Scientist: The target is a DUF6894 domain-containing protein from Sphingobium, with this sequence: MRICVARYFFNMQSEPDLDGTEFDSDKDAKCAAVQFAGSLLAHEPGLISASDSWRLEVADEGGTIIYALTVAANDVPPGRPSFAT

The starting nanobody, numbered sequentially along its chain, is: EVQLVESGGGLVQPGGSLRLSCAASGFVFVVYNMAWYRQAPGKGRELVAGINDFEATKYADSVKGRFTISRDNAKNTLYLQMNSLRPEDTAVYYCAATRSFNLSELFVDHWGQGTLVTVSS

Modelled complex:
């Protein structure tokens, strides 16, 4: 008999996860999201350059977003002062 | 270059078993959610089974209890064990990879070429 698990939904780039994954707690689901994001960035660095930002949301069974990761990277343009004379 | 190469299809009698394999290369298999789709003659392509990055699985109702999806991340290989095969399981079976947790075929990043499974007496 399984006890004390909940289902969490991992919505990447607004693409809803319709099935979800069981974890023992909110904390475990959040940790899994961080580990997935870290692995994805380490192995797929081009993902960030394909868009201005990357976002992963973790939702519970009630549809509440309980955690969100946003990774953004931008080239810094050669400087012009914001107060040019 | 990305490749997904299915194998293990063939002709089998009703009640029989087959094991499909999908060998992946050219991308980082371990960070992809994987799935099997099938397309029967004259029908649209449908999801058969999925397995996400956390190894959680999903099955179409028509195959629950008979099919088992699995992955071997060390070998970059996706599997589908098909037991108690029925004539309605006859289709071309496709391996699919996506970075999305949504298993709609609209979000599939990479497709295999397909392997034919025929279940006939």
């Amino acid at each position: 008999m399984r006890i004390c698990v909940a289902r969490y939904f991992f919505n990447m780039q607004s693409e809803p996860d319709l099935d979800g994954t069981e974890f023992d707690s909110d904390k475990d689901a959040k940790c899994a999201a961080v580990q997935f994001a870290g692995s994805l960035l380490a192995h797929e660095p081009g993902l960030i350059s394909a868009s201005d930002s990357w976002r992963l949301e973790v939702a519970d069974e009630g549809g509440t977003i309980i955690y969100a990761l946003t990774v953004a990277a931008n080239d810094v343009p050669p400087g012009r002062p914001s107060f040019a004379t | 270059e990305v490749q997904l190469v299915e194998s293990g299809g063939g002709l089998v009698q009703p009640g029989g078993s087959l094991r499909l394999s999908c060998a992946a290369s050219g991308f980082v298999f371990v960070v992809y959610n994987m799935a099997w789709y099938r397309q029967a003659p004259g029908k649209g392509r449908e999801l058969v089974a999925g397995i996400n990055d956390f190894e959680a699985t999903k099955y179409a109702d028509s195959v629950k209890g008979r099919f088992t999806i699995s992955r071997d991340n060390a070998k970059n290989t996706l599997y589908l064990q098909m037991n108690s095969l029925r004539p309605e399981d006859t289709a071309v079976y496709y391996c699919a990879a996506t970075r999305s947790f949504n298993l709609s075929e609209l979000f599939v990043d990479h497709w295999g070429q397909g392997t034919l499974v025929t279940v006939s007496s």

Colleague: All the structures and binding effects we discuss are computed predictions, and none is a measurement.

Scientist: In the binder's CDR1 loop, Val28 rests against the target's His43. What does V28E do?

Colleague: The mutant ranks far worse than the starting design, which remains our template, the best design so far. The prediction cannot place it reliably on the target, so there are no contacts to explain the drop.

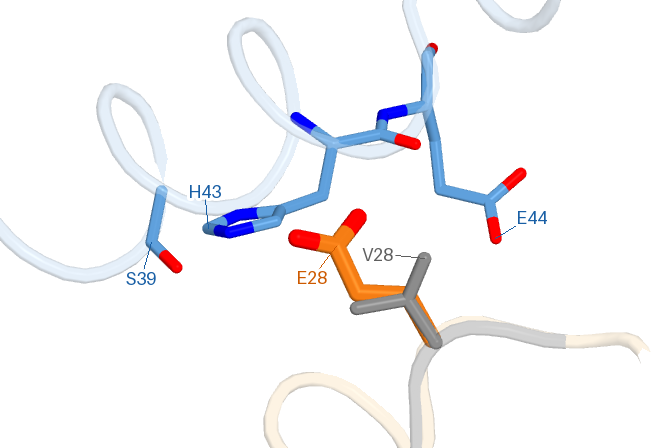
V28E overlaid on the template's pose near target Ser39, His43 and Glu44, with the old side chain gray, the new one orange and target residues blue. Dashes in these pictures mark polar contacts in a single prediction; only those that persist from model to model count as bonds in the text.

Scientist: Glu55 in CDR2 has no steady contact with the target. What about E55G?

Colleague: Predicted affinity falls steeply, and no dependable binding mode emerges. Glycine allows the backbone much more freedom, so it may loosen the loop that presents the neighboring contact residues.

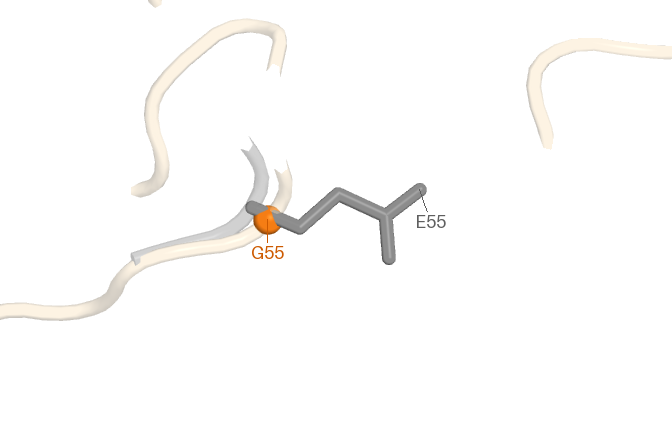
E55G overlaid on the template's pose, with no target residue close enough to draw.

Scientist: In the same loop, Asn52 hydrogen-bonds to the target's Thr21. How does N52H fare?

Colleague: It is strongly disfavored by the calculation, and its position on the target is uncertain. Histidine can form hydrogen bonds too, but its larger ring may not fit where the compact amide does.

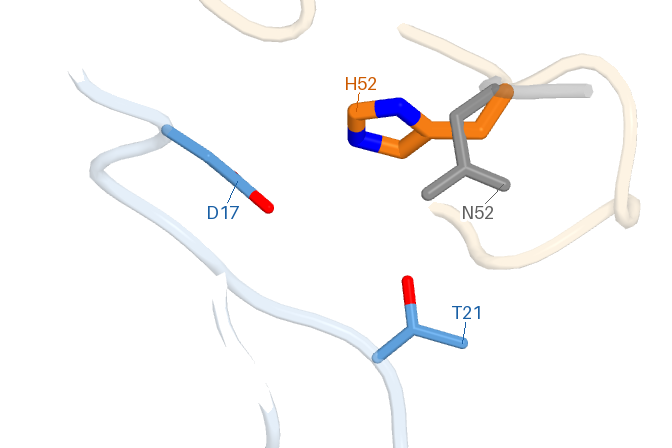
N52H overlaid on the template's pose beside target Asp17 and Thr21.

Scientist: Take D53K/F54I/F101K. What do the original residues touch?

Colleague: The binder's Asp53 lies against target Phe36. Its Phe54 nestles among target Phe10, Thr21, Phe23, Ala32 and Phe36, while Phe101 in CDR3 meets target Phe10, Asp17 and Phe36. The mutant is far inferior by the score and has no reliable placement. Removing two rings and adding two lysines probably suits this aromatic patch poorly, though no single change can be blamed.

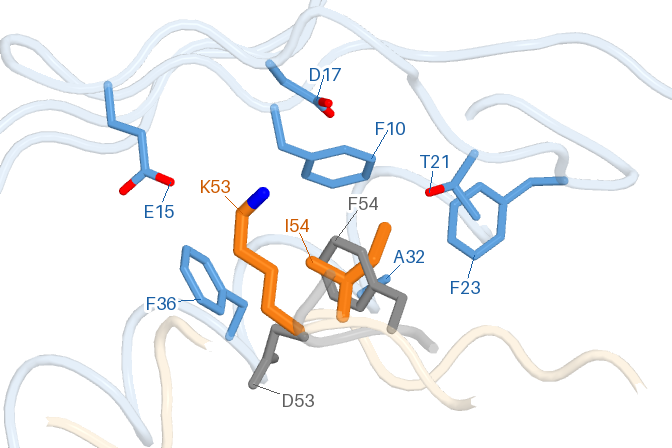
F54I and D53K, with target residues including Phe10, Phe23, Ala32 and Phe36.

Scientist: And F54V alone, at the binder ring that sits in that patch?

Colleague: Predicted affinity is much lower, with no convincing bound arrangement. Valine is hydrophobic but short and branched, like isoleucine. It probably cannot span the surface that phenylalanine covers between the target's strands and helix.

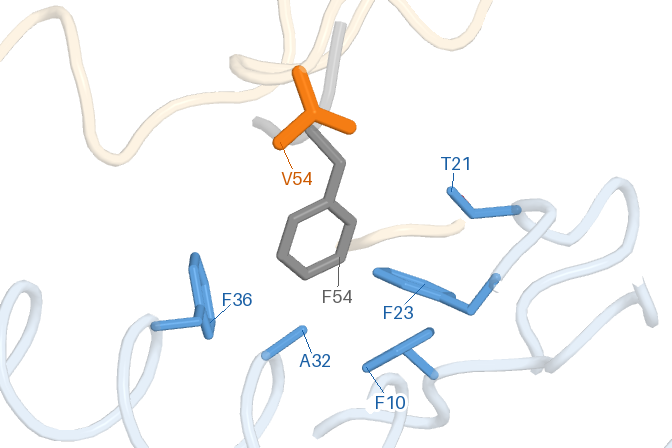
F54V overlaid on the template's pose among target Phe10, Thr21, Phe23, Ala32 and Phe36.

Scientist: Leu103 in CDR3 only grazes the target's Asp19. What happens with L103Y?

Colleague: It ranks better and becomes the template. Tyrosine also just brushes Asp19. Elsewhere, the binder's Arg99 gains contact with target Leu40 and loses its salt bridge to target Glu44. The loop may settle differently, but the local contacts do not explain the gain.

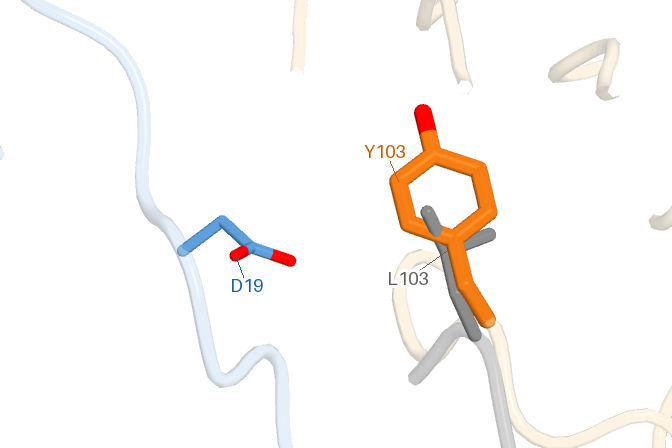
L103Y beside target Asp19.

Scientist: With Tyr103 in place, the binder's Val28 still touches target His43. What does V28E do here?

Colleague: Predicted affinity is about the same, so the template keeps valine. Glutamate lies against His43 in its place. Given the earlier steep drop, its effect seems to depend on the rest of the binder, and the position is not simply closed to a negative charge.

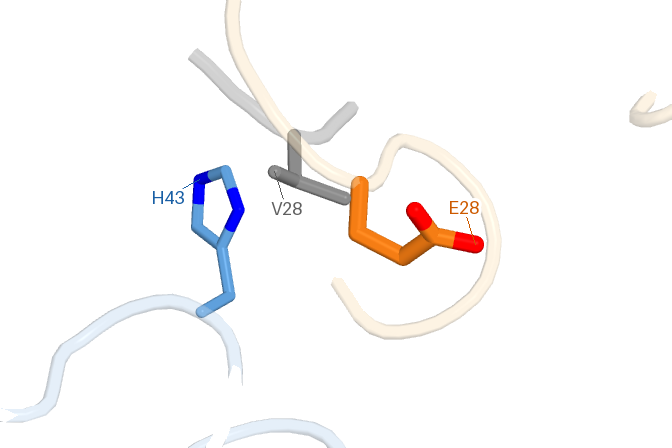
V28E beside target His43.

Scientist: The binder's Lys58 forms a salt bridge with target Asp19, its Arg99 touches target Leu40, and its Phe101 sits at the aromatic patch. How does K58Y/R99T/F101L compare?

Colleague: It ranks far worse, and the prediction finds no trustworthy complex. Losing the charge pair, the long arginine or the ring could each matter, and this mutant cannot separate them.

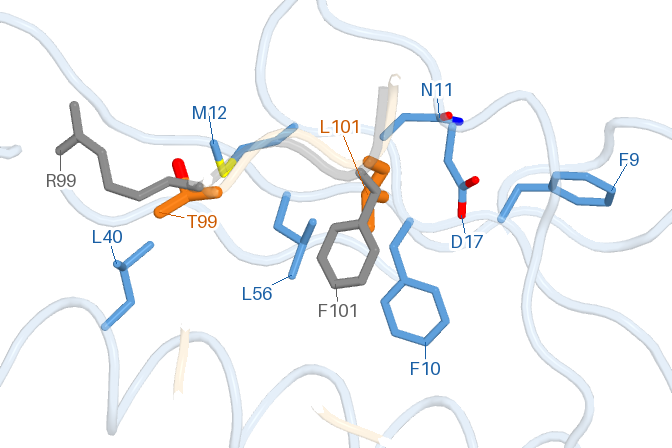
R99T and F101L overlaid on the template's pose, with target residues including Phe10, Met12, Asp17 and Leu40.

Scientist: Ala56 in CDR2 sits against the target's Thr21. What about A56L?

Colleague: The calculation strongly disfavors it and leaves its placement unresolved. The loop probably approaches this target strand closely enough to admit a methyl group but not a leucine side chain.

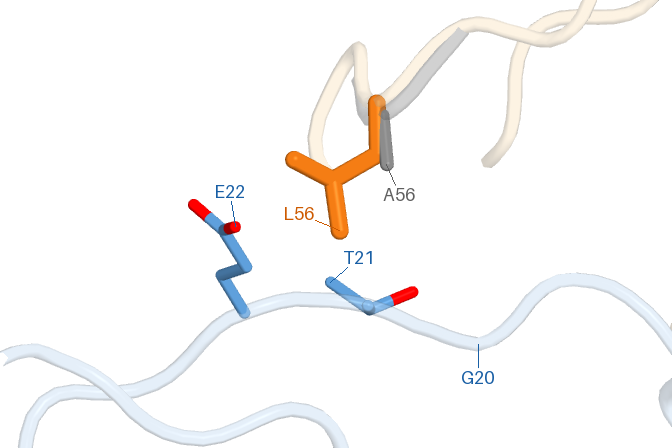
A56L overlaid on the template's pose near target Gly20, Thr21 and Glu22.

Scientist: F101Y adds a hydroxyl to the binder ring that contacts target Phe10, Asp17 and Phe36. What follows?

Colleague: Predicted affinity falls sharply. Without a reliable structure the reason is an inference, but the hydroxyl may crowd the site or become buried without a hydrogen-bond partner.

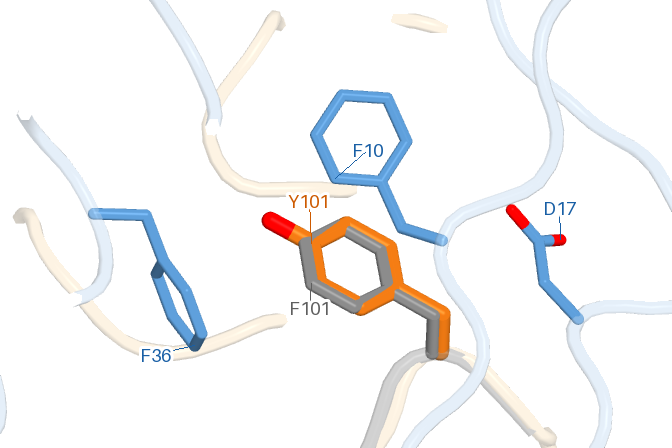
F101Y with target Phe10, Asp17 and Phe36.

Scientist: Asp53 in CDR2 lies against the target's Phe36. How does D53V do?

Colleague: It is far superior by the score and joins Tyr103 in the template. Valine touches the same helix residue, and a nonpolar side chain probably suits that ring better than a carboxylate, which is costly to remove from water. The binder's Arg99 also regains its salt bridge to target Glu44. Its Asn102 no longer packs against target Pro16, although their hydrogen bond remains.

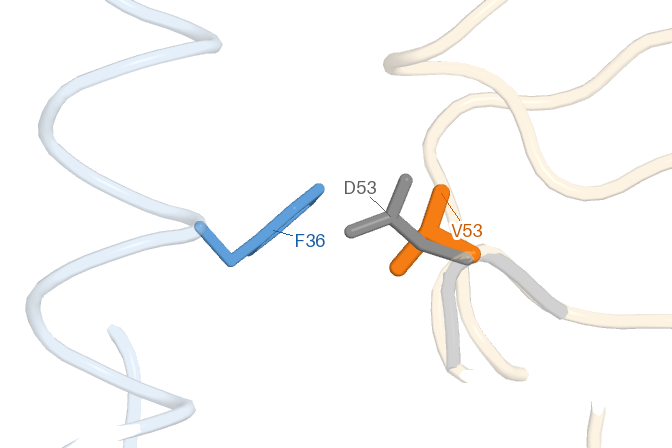
D53V beside target Phe36.

Scientist: Consider V28T/N102S/L106S. The binder's Val28 touches target His43, its Asn102 hydrogen-bonds to the backbone of target Pro16, and its Leu106 has no steady target contact.

Colleague: Predicted affinity is lower, so none of these is carried forward. Thr28 still meets His43 and Ser106 finds no lasting partner, while Ser102 only skims target Pro16 and Leu18. Serine may be too short to keep the backbone bond, but the other changes could contribute.

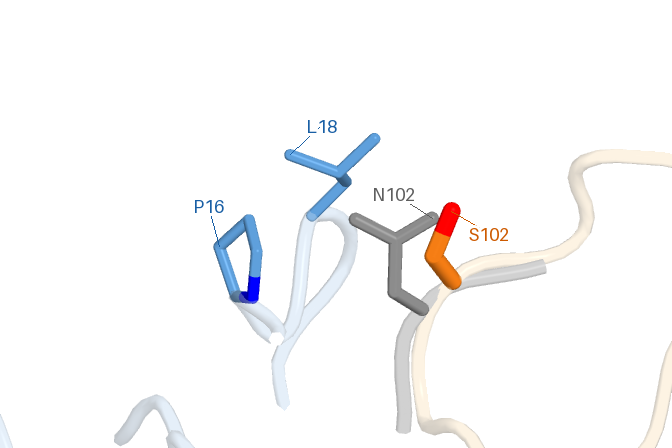
N102S near target Pro16 and Leu18.

Scientist: Phe107 in CDR3 leans on the target's Glu15. What does F107Y give?

Colleague: It ranks about level with the template, which stays as it is. Tyrosine keeps the Glu15 contact, and the binder's Arg99 picks up target Met12. There seems to be room for a hydroxyl here, but little use for one.

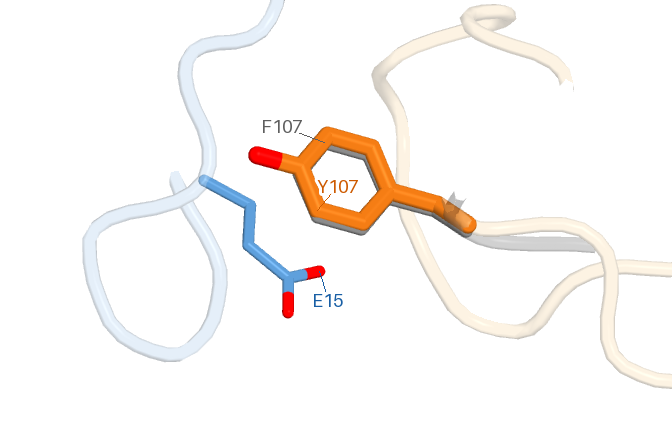
F107Y beside target Glu15.

Scientist: What about F101L by itself, replacing the binder ring against target Phe10, Asp17 and Phe36?

Colleague: That mutant is far inferior by the score. Leucine reaches Asp17 but loses both aromatic partners. The binder also loses a hydrogen bond from its Tyr32 to target Glu44, and the contact of its Phe107 with target Glu15. Together with the tyrosine result, this suggests the site needs a flat, wholly nonpolar ring.

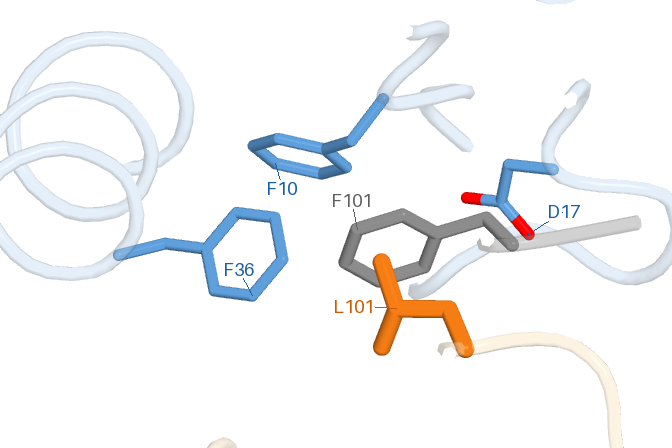
F101L with target Phe10, Asp17 and Phe36.

Scientist: In V28E/V30S/L106S, the binder's Val28 starts against target His43, while Val30 in CDR1 and Leu106 in CDR3 have no steady target contact. What is the result?

Colleague: Predicted affinity rises, and all three changes enter the template. Glu28 keeps the His43 contact and neither serine engages the target consistently, so the contacts offer no explanation. Polar side chains may suit these peripheral positions better, but no one change can take the credit.

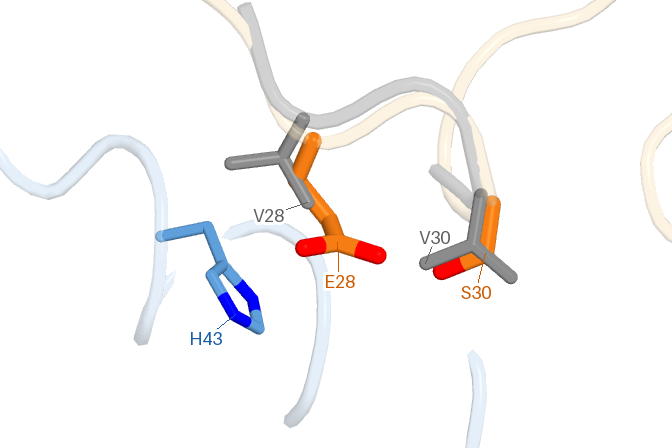
V28E and V30S with target His43.

Scientist: Asn33 in CDR1 also lacks a regular partner on the target. How does N33S rank?

Colleague: About the same, and the template keeps asparagine. Serine makes no steady contact either, so the interface probably depends little on the difference between them.

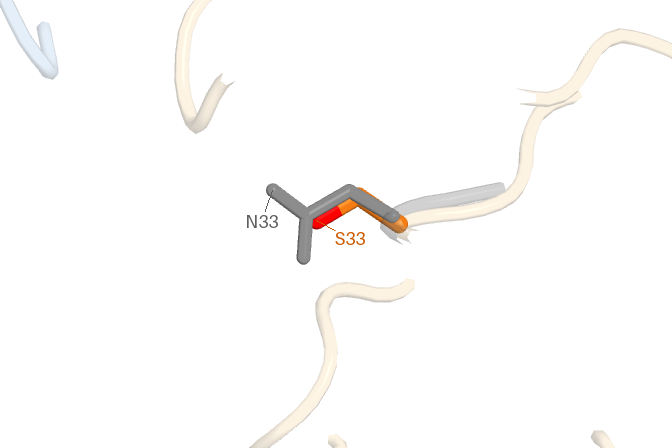
N33S, with no target residue close enough to draw.

Scientist: Back at the binder's Phe107, against target Glu15, what does F107L do?

Colleague: Predicted affinity is essentially unchanged, and phenylalanine stays. Leucine rests on Glu15 too. Since phenylalanine, tyrosine and leucine fare alike, this contact does not appear to require a ring.

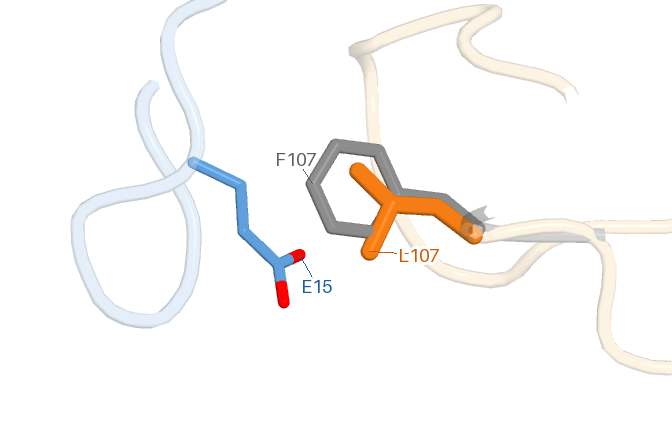
F107L beside target Glu15.

Scientist: Tyr32 in CDR1 lies against the target's Glu44 and hydrogen-bonds to it. And Y32R?

Colleague: It is neither favored nor disfavored by the calculation, so tyrosine remains. Arginine forms a salt bridge with Glu44, but the binder's Arg99 loses its contacts with target Leu40 and Leu47. The new charge pair may merely offset the lost packing.

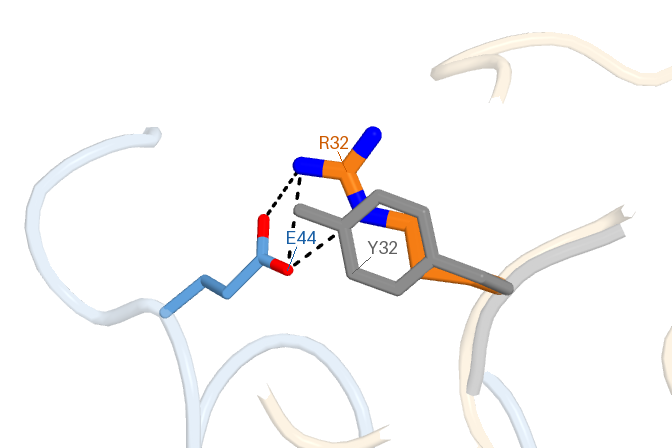
Y32R beside target Glu44.

Scientist: What do the residues replaced in V31D/R99S/S100F touch, and how does that mutant fare?

Colleague: The binder's Val31 sits against target Ser39 and Leu40. Its Arg99 runs along target Met12, Leu40 and Leu47 and pairs with Glu44, and its Ser100 hydrogen-bonds to target Glu15. The mutant ranks about the same, leaving the template unchanged.

Asp31 keeps valine's contacts and adds hydrogen bonds to target Ser39 and His43. Ser99 retains only Met12 and Leu40, while Phe100 trades the hydrogen bond for packing against Met12 and Glu15. The binder's Tyr32 also stops packing against Glu44, and its Asn102 loses the bond to target Pro16. Gains and losses plausibly cancel.

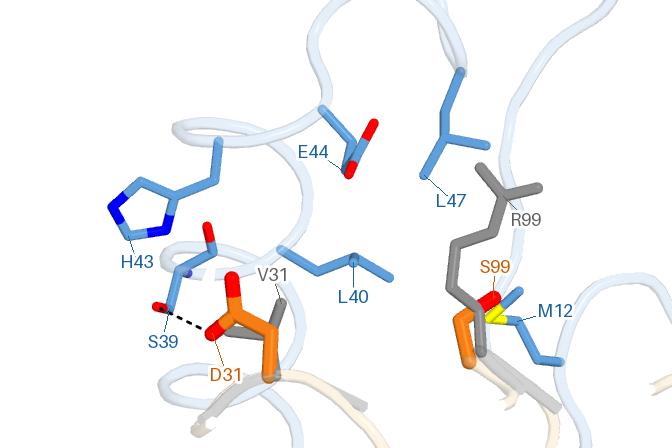
V31D and R99S with target Met12, Ser39, Leu40, His43, Glu44 and Leu47.

Scientist: Which design is best overall?

Colleague: The template carrying V28E/V30S/D53V/L103Y/L106S. It ranks far better than the start, and its interface is predicted with confidence. Its sequence is: EVQLVESGGGLVQPGGSLRLSCAASGFEFSVYNMAWYRQAPGKGRELVAGINVFEATKYADSVKGRFTISRDNAKNTLYLQMNSLRPEDTAVYYCAATRSFNYSESFVDHWGQGTLVTVSS

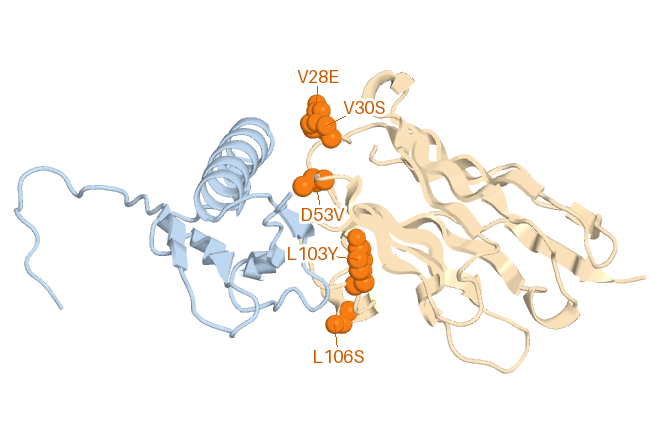
The whole final complex, with the target pale blue, the binder pale orange and side chains that differ from the start as orange spheres.

Scientist: So what does this target want from a binder?

Colleague: The predictions favor a nonpolar center over the target's Phe10, Phe23, Ala32 and Phe36, supplied by phenylalanines at binder positions 54 and 101 and by valine rather than aspartate at 53. Beside target Thr21, they favor compact binder residues, with Asn52 making a hydrogen bond and Ala56 fitting closely.

Polar contacts surround that center in the best model. The binder's Lys58 pairs with target Asp19, its Tyr32 and Arg99 engage target Glu44, its Ser100 bonds to target Glu15, and its Asn102 reaches the backbone of target Pro16. Their individual worth is less certain, since most are changed only in groups and some can be traded for other contacts. Binder position 107 accepts several bulky side chains, and polar residues at 28, 30 and 106 are favored as a set.

The predictions argue against shrinking either central phenylalanine, adding a hydroxyl at 101, or introducing bulkier residues such as histidine at 52 and leucine at 56. They also disfavor glycine at binder position 55, even though the glutamate it replaces has no steady contact with the target.